Antibody variants against a cupin barrel protein

The surface that this antibody Fv covers on the Cupin 2 conserved barrel domain-containing protein consists of two strands bearing several charged side chains, the phenylalanine-bearing turn between them, and neighbouring loops, one of which presents a tryptophan. All structures and binding effects described here come from computation rather than experiment.

Target sequence: MLRADYVRLFTDGFGESRFEDLDIALSPVDLAPPAGPLNVAQFLPATQSFWVGVPAGWAGEVPHPSPQRQIFVVVQGEFEVTASDGAVRLVGPGGVLLMEDTWGIGHSTRLTGNGGGLIFAVALGDVQ

Starting antibody: VH: QVQLQESGPGLVKPSETLSLTCTVSGFSPSSDNVHWVRQAPGKGLEWLGPINSQGVAKYNTPFTSRLTISVDTSKNQFSLKLSSVTAADTAVYYCARLGLKLTEHWGQGTLVTVSS VL: EIVLTQSPDFQSVTPKEKVTITCRASQSVRSSLHWYQQKPDQSPKLLIKHSYELESGIPSRFSGSGSGTDFTLTINSLEAEDAATYYCQQNYSEPPTFGQGTKLEIK

Predicted structure:
Amino acid sequence: MLRADYVRLFTDGFGESRFEDLDIALSPVDLAPPAGPLNVAQFLPATQSFWVGVPAGWAGEVPHPSPQRQIFVVVQGEFEVTASDGAVRLVGPGGVLLMEDTWGIGHSTRLTGNGGGLIFAVALGDVQ
Amino acid sequence: QVQLQESGPGLVKPSETLSLTCTVSGFSPSSDNVHWVRQAPGKGLEWLGPINSQGVAKYNTPFTSRLTISVDTSKNQFSLKLSSVTAADTAVYYCARLGLKLTEHWGQGTLVTVSS
Amino acid sequence: EIVLTQSPDFQSVTPKEKVTITCRASQSVRSSLHWYQQKPDQSPKLLIKHSYELESGIPSRFSGSGSGTDFTLTINSLEAEDAATYYCQQNYSEPPTFGQGTKLEIK
């Protein structure tokens, strides 16, 4: 069964940000007949999509919470994301982050290398 | 050494506002979350809510209409206000630091009695 | 919110015996389950963090186990000073919650 991996960054009950490494199973669906079946999973209800360009040398070292629930898909660059519990994830092109650390201490981010970064972002609405 | 000390009136009349202060030392309020927790006599512990280093509080759902938590970083003080109190709000009130290293520090607690 | 249910509510115990207290969560808290000791007129004291990790200064007779929804606190050779109320506490999701408590008394 095909699975898509993603990383969740969230705020725990004490206001610390933490990572979870998660995945979602994809199932065959006749999404676009007469084309053959594709593997699909519904993910999360969304409100708006947008692009984030990150300039080379961008300063993200000060911990900050995410401004909203959102998905980041890294298109260019490699990002070192540090949660407030000290855990680190390196996320490069094709990496998917579910950003849910919307309160508490938040996270810090460092763009590694000398180039800029590019992220495709999807804002999420409230769930439940 | 990290220290937290709760202070405020021990007696509050019904329908009035309970107001408490937590004075902290040994860490900066801007660097860690501080939580308010209470315990009614003979009962278990109840989380009221934290406040982050930017002064944004998150309130436990039953308290969202009555509770205000704030911080004054220049005075190293956290404040709690609970409006429209009843006898059910009689409890020992604690402030606690829960930080990045999971090293916990609790105040000694202060009893607040809601009575006519 | 995540409800934590402890068992037993009360236990009277002989010194030097092994004591086991359980905590069941209404949904998975991964390993984000902690154990506290509270003596009368004192603030709670953290014993075990992250299900297994003994807090600094806590005697090695205390240990913890479990993950997901089922957790256990064990006191391997009970001492008189261990008479207290014990709480499990989760901080996986907001709001953090406590179990109802288990009171241990010494026979």

Residues are numbered sequentially along each chain, not by an antibody convention. Each round is compared with the parent sequence, meaning the best design up to that point.

Round 1 makes light-chain R30E in CDR-L1, where the arginine forms a salt bridge with target E20. The predicted effect is negative. No reliable pose emerges, but exchanging an attraction for two neighbouring negative charges is a likely cost.

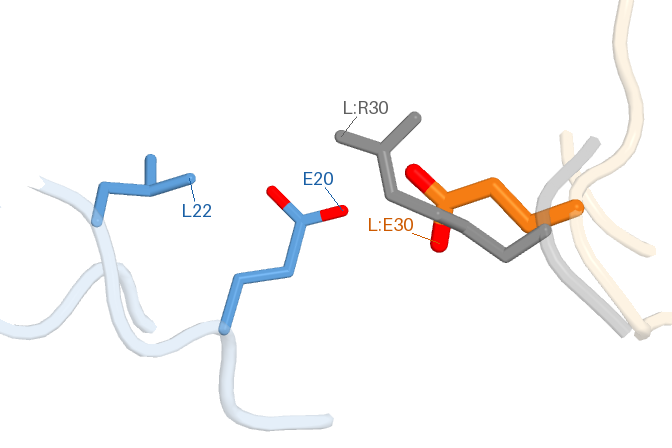
Light-chain R30E near target E20 and L22, with the old side chain gray, the new one orange and target residues blue. Only one of the repeated predictions is pictured each time, with dashes for its possible hydrogen bonds; the text counts only contacts that most of the models share.

Round 2 tests light-chain N91P in CDR-L3. The asparagine hydrogen-bonds to target D12, shares a backbone hydrogen bond with target G13 and lies against target F14. Predicted affinity is essentially unchanged. Proline keeps the G13 and F14 contacts, while the D12 bond disappears, as does a contact between heavy-chain W47 and F14. Neither appears to be essential.

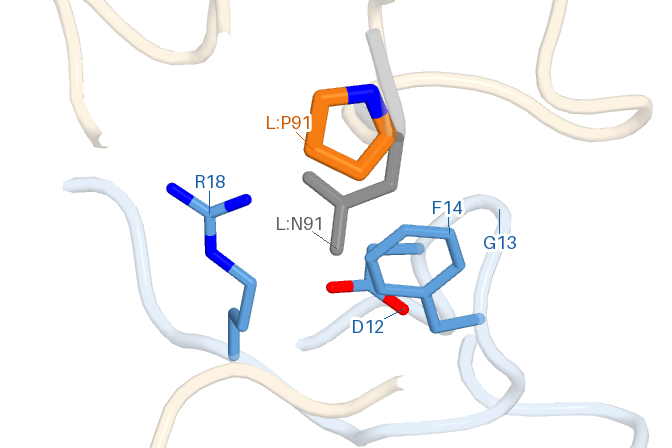
Light-chain N91P beside target D12, G13, F14 and R18.

Round 3 combines heavy-chain N33A, G99S and L102A with light-chain N91D. In the heavy chain, N33 hydrogen-bonds to the backbone of target F14 and G15, G99 grazes target E16, and L102 has no lasting contact. Light-chain N91 meets target D12, G13 and F14. The variant scores far below the parent sequence. Its placement is uncertain, and this round alone cannot apportion the loss among the mutations.

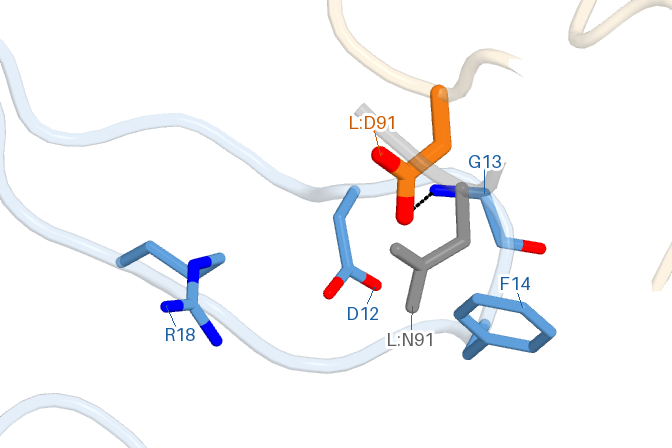
Light-chain N91D, one mutation of the combination, with target D12, G13, F14 and R18.

Round 4 takes light-chain N91D alone, replacing the amide that bonds to target D12 with a carboxylate. This variant is predicted to bind more weakly. Its contacts cannot be assigned with confidence, though a charge is probably unwelcome next to the target's hydrophobic F14 and acidic D12. The drop is smaller than in round 3, suggesting that the heavy-chain mutations there add a cost.

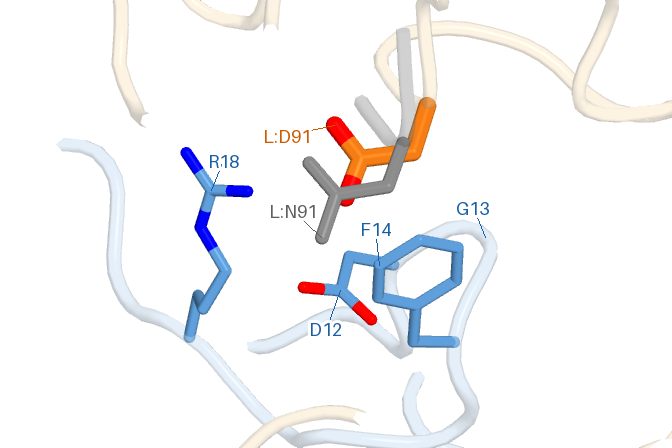
Light-chain N91D laid onto the parent pose, near target D12, G13, F14 and R18.

Round 5 introduces heavy-chain G99K in CDR-H3, at the glycine that just brushes target E16. Predicted affinity falls sharply, and no dependable pose results. Although lysine could in principle pair with E16, the loop may need glycine's small size or backbone freedom.

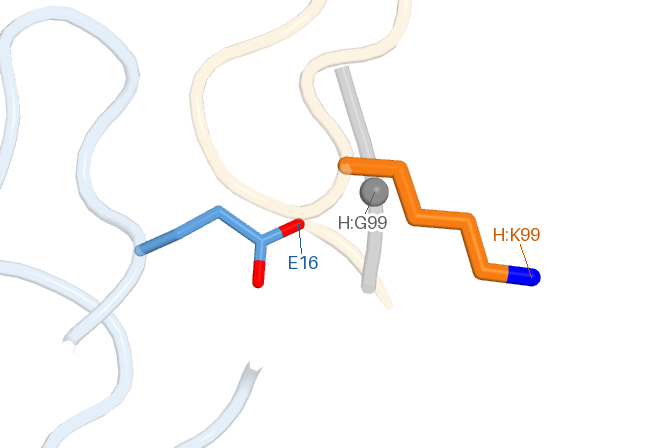
Heavy-chain G99K laid onto the parent pose, near target E16.

In round 6, light-chain P96F replaces a CDR-L3 proline that rests against target G13 and F14. The predicted effect is strongly negative. The bound arrangement is unresolved, but a phenyl ring is plausibly too large for the space beside the target's turn.

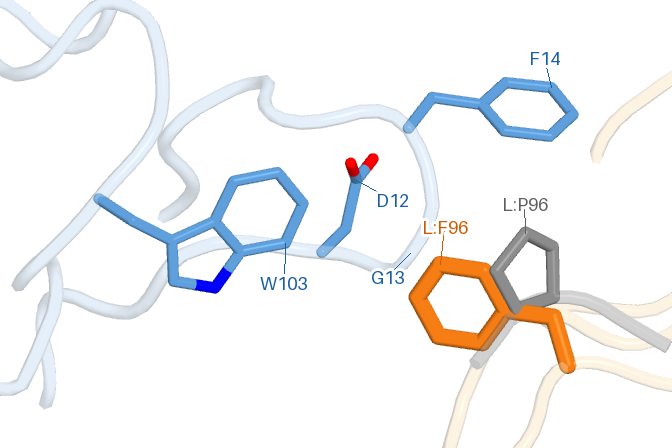
Light-chain P96F laid onto the parent pose, with target D12, G13, F14 and W103.

Round 7 tries light-chain N91S, shortening the residue that contacts target D12, G13 and F14. It scores about level with the parent sequence. Like proline, serine retains the G13 backbone bond and the F14 contact, again implying that the bond to D12 contributes little.

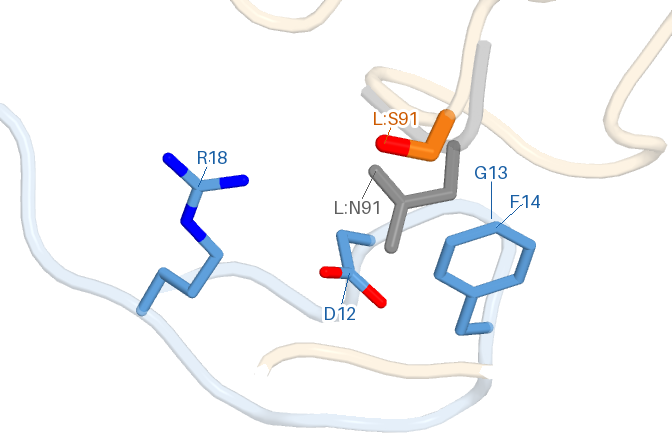
Light-chain N91S beside target D12, G13, F14 and R18.

Round 8 brings together heavy-chain H35L, P50F, L98Y and L100T. H35 and L98 both touch target F14, with H35 also bonding to its backbone. P50 lies against target W103, and the L100 backbone bonds to target E16. The set is predicted to diminish binding greatly. There is no trustworthy pose to inspect. Crowding by the new rings or loss of the histidine bond could contribute, but no mutation is isolated.

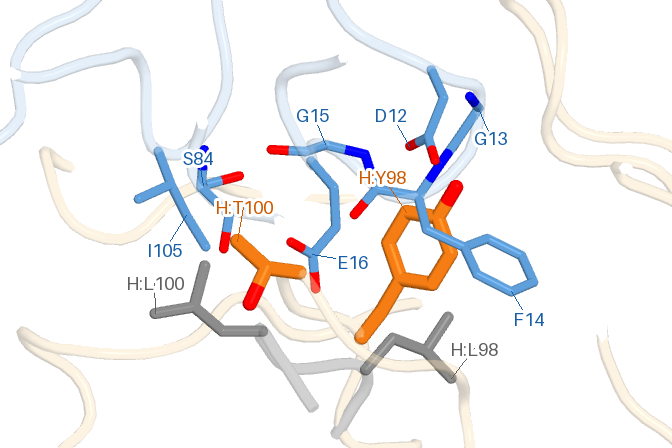
Heavy-chain L100T and L98Y laid onto the parent pose, with target D12 through E16, S84 and I105.

Round 9 makes light-chain N91K, placing a positive charge where asparagine meets target D12, G13 and F14. Predicted affinity falls steeply, and the antibody cannot be positioned with confidence. Since aspartate also fares poorly, the likely lesson is that this site beside F14 resists charge of either sign, perhaps because a charged group must shed water to enter it.

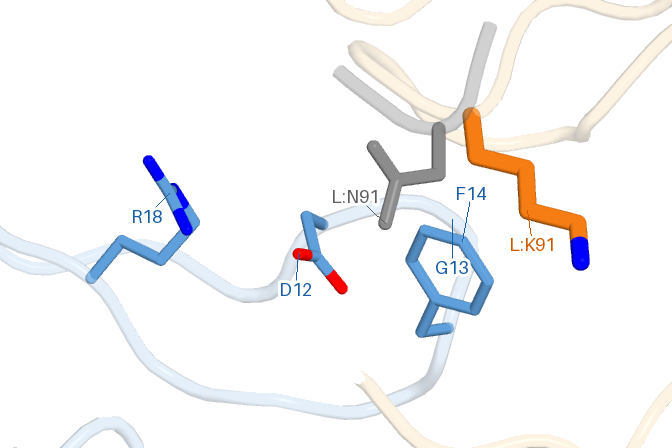
Light-chain N91K beside target D12, G13, F14 and R18.

Round 10 tests heavy-chain L98F, at a CDR-H3 leucine in contact with target F14. The predicted effect is neutral. The new ring also meets F14, and heavy-chain L102 now joins it. Either hydrophobic side chain seems to serve, and the starting antibody remains the parent sequence.

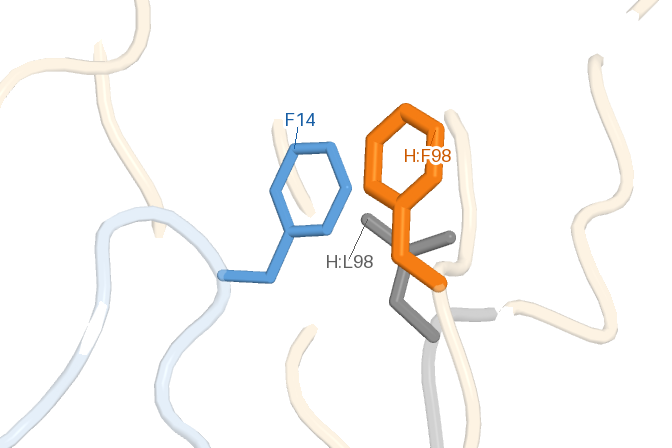
Heavy-chain L98F next to target F14.

Round 11 introduces heavy-chain N33F in CDR-H1, where asparagine hydrogen-bonds to the backbone of target F14 and G15. The variant is predicted to bind more tightly and becomes the parent sequence. Phenylalanine gives up those bonds and settles against target G15, G104 and I105. Glycines leave the backbone exposed, so a flat ring spanning this patch probably gains more from burial than the amide does from hydrogen bonding.

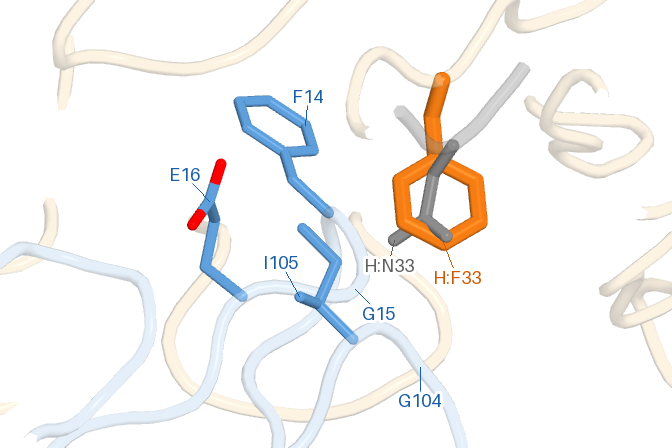
Heavy-chain N33F among target F14, G15, E16, G104 and I105.

In round 12, heavy-chain K58L changes a CDR-H2 lysine that lies along target W103. The variant scores below the parent sequence, so lysine stays. Leucine still touches W103, and the contacts do not explain the loss.

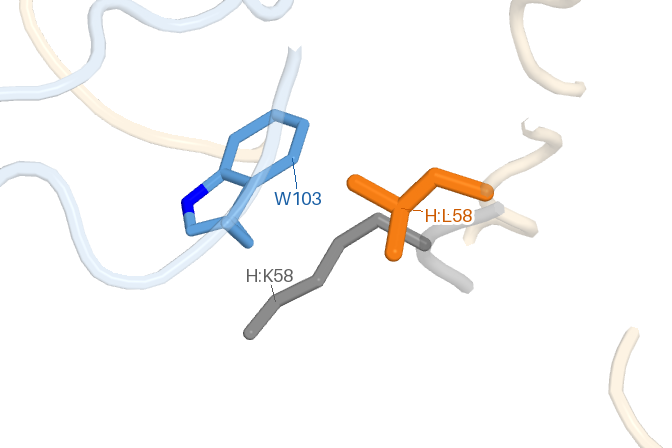
Heavy-chain K58L next to target W103.

Round 13 makes light-chain S32M in CDR-L1, where serine hydrogen-bonds to target R18. The mutation is predicted to boost binding and is carried forward. Methionine presses against both D12 and R18 of the target. Its long, flexible side chain may cover the carbon portions of these charged residues, outweighing a hydrogen bond that water could readily replace.

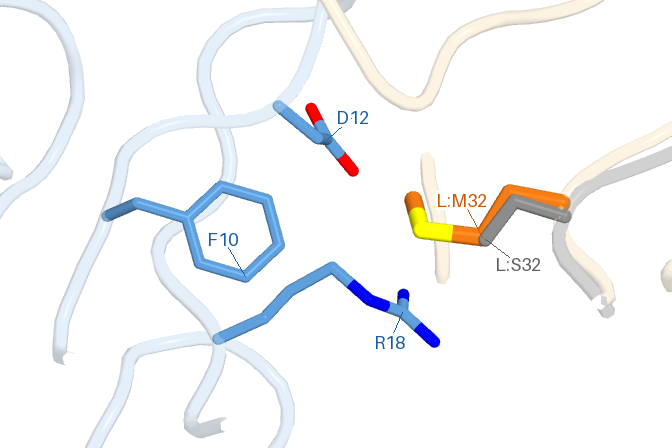
Light-chain S32M with target F10, D12 and R18.

Round 14 tries light-chain N91Y, putting an aromatic ring at the position that contacts target D12, G13 and F14. Predicted affinity holds about steady, and the parent sequence is retained. Tyrosine loses the D12 bond but preserves the other two contacts, and light-chain H34 now reaches F14. The site apparently accepts uncharged residues of quite different sizes.

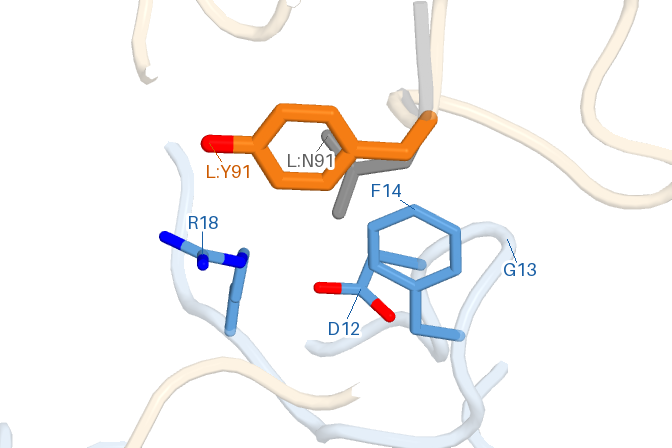
Light-chain N91Y beside target D12, G13, F14 and R18.

Round 15 combines heavy-chain S31N, P50V and L100S with light-chain P96V. In the parent's heavy chain, S31 skims target I105, P50 touches target W103, and L100 now has no persistent contact. Light-chain P96 sits against target G13 and F14. The combination scores on a par with the parent sequence and is not kept. Both valines preserve the proline contacts, while heavy-chain N31 leans on I105 and heavy-chain S100 bonds to target R18. These additions may be worth little, or gains and losses may cancel.

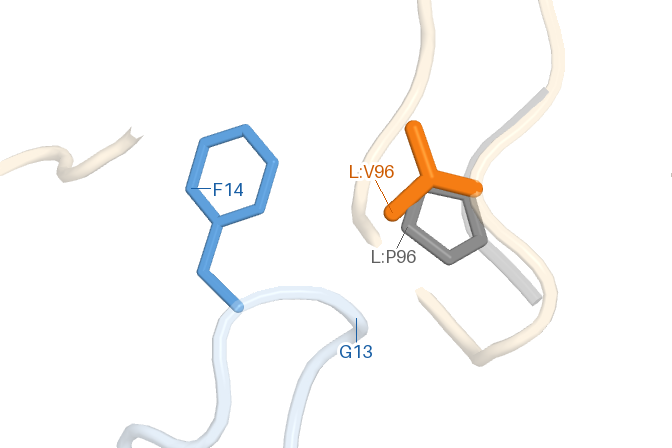
Light-chain P96V next to target G13 and F14.

Round 16 joins heavy-chain S31N to light-chain R30E, N91Y and P96V. The serine lightly touches target I105, the arginine pairs with target E20, and the asparagine and proline both contact target G13 and F14, with the asparagine also bonding to target D12. Predicted affinity rises, and all four mutations are carried forward.

Light-chain Y91 and V96 maintain the G13 and F14 contacts, light-chain H34 gains contact with F14, and light-chain E94 adds a hydrogen bond to target W103. Heavy-chain N31 only grazes I105, while light-chain E30 sits near the like charge of E20. A better joint fit around F14 and W103 may outweigh that repulsion, but no single mutation can be credited. Taken alone in earlier parents, R30E has a negative predicted effect and N91Y a neutral one.

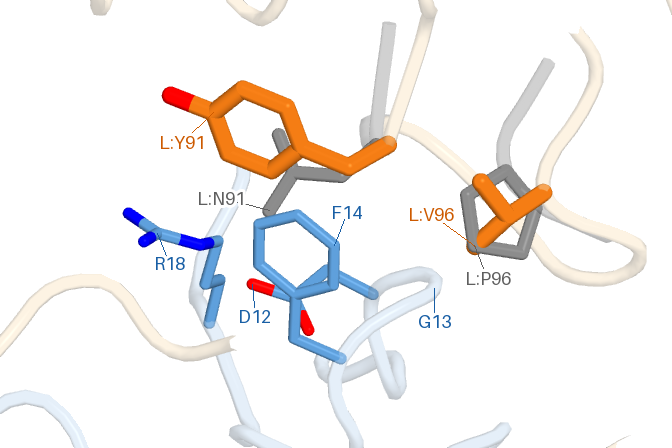
Light-chain N91Y and P96V with target D12, G13, F14 and R18.

The round 16 variant is the best of the series. It carries heavy-chain S31N and N33F with light-chain R30E, S32M, N91Y and P96V, has a confidently modelled interface, and scores far above the starting antibody.

Its sequence: VH: QVQLQESGPGLVKPSETLSLTCTVSGFSPSNDFVHWVRQAPGKGLEWLGPINSQGVAKYNTPFTSRLTISVDTSKNQFSLKLSSVTAADTAVYYCARLGLKLTEHWGQGTLVTVSS VL: EIVLTQSPDFQSVTPKEKVTITCRASQSVESMLHWYQQKPDQSPKLLIKHSYELESGIPSRFSGSGSGTDFTLTINSLEAEDAATYYCQQYYSEPVTFGQGTKLEIK

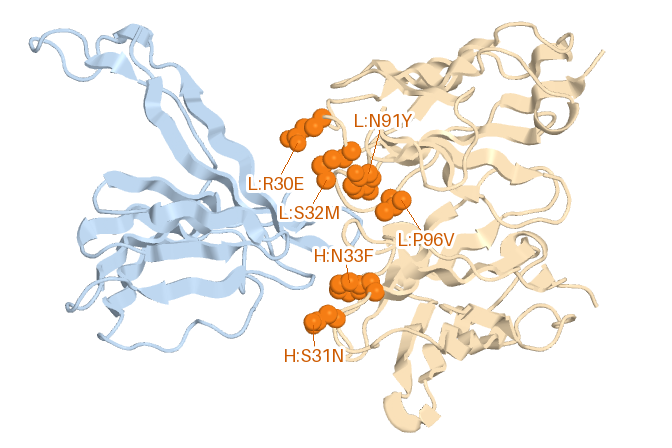
The whole final complex, with the target pale blue, the antibody pale orange and side chains that differ from the start as orange spheres.

The predictions favor a binder that surrounds target F14 with uncharged, largely hydrophobic or aromatic side chains. Here these are heavy-chain H35 and L98 and light-chain H34, Q89, Y91 and V96, with the Y91 backbone bonding to target G13. At the target loop from W103 to I105, they favor an aromatic ring at heavy-chain 33 and lysine over leucine at heavy-chain 58, with heavy-chain P50 and light-chain E94 also meeting W103. On the charged strands, methionine is preferred to serine at light-chain 32, across target D12 and R18. Light-chain Y92 engages target R8, F10 and E20, and heavy-chain K101 forms a salt bridge with target E16, although neither position is varied.

The predictions disfavor either charge at light-chain 91, a bulky ring at light-chain 96 and lysine in place of heavy-chain G99. An acid at light-chain 30, facing target E20, is tolerated in the best combination but is predicted to weaken binding when introduced alone.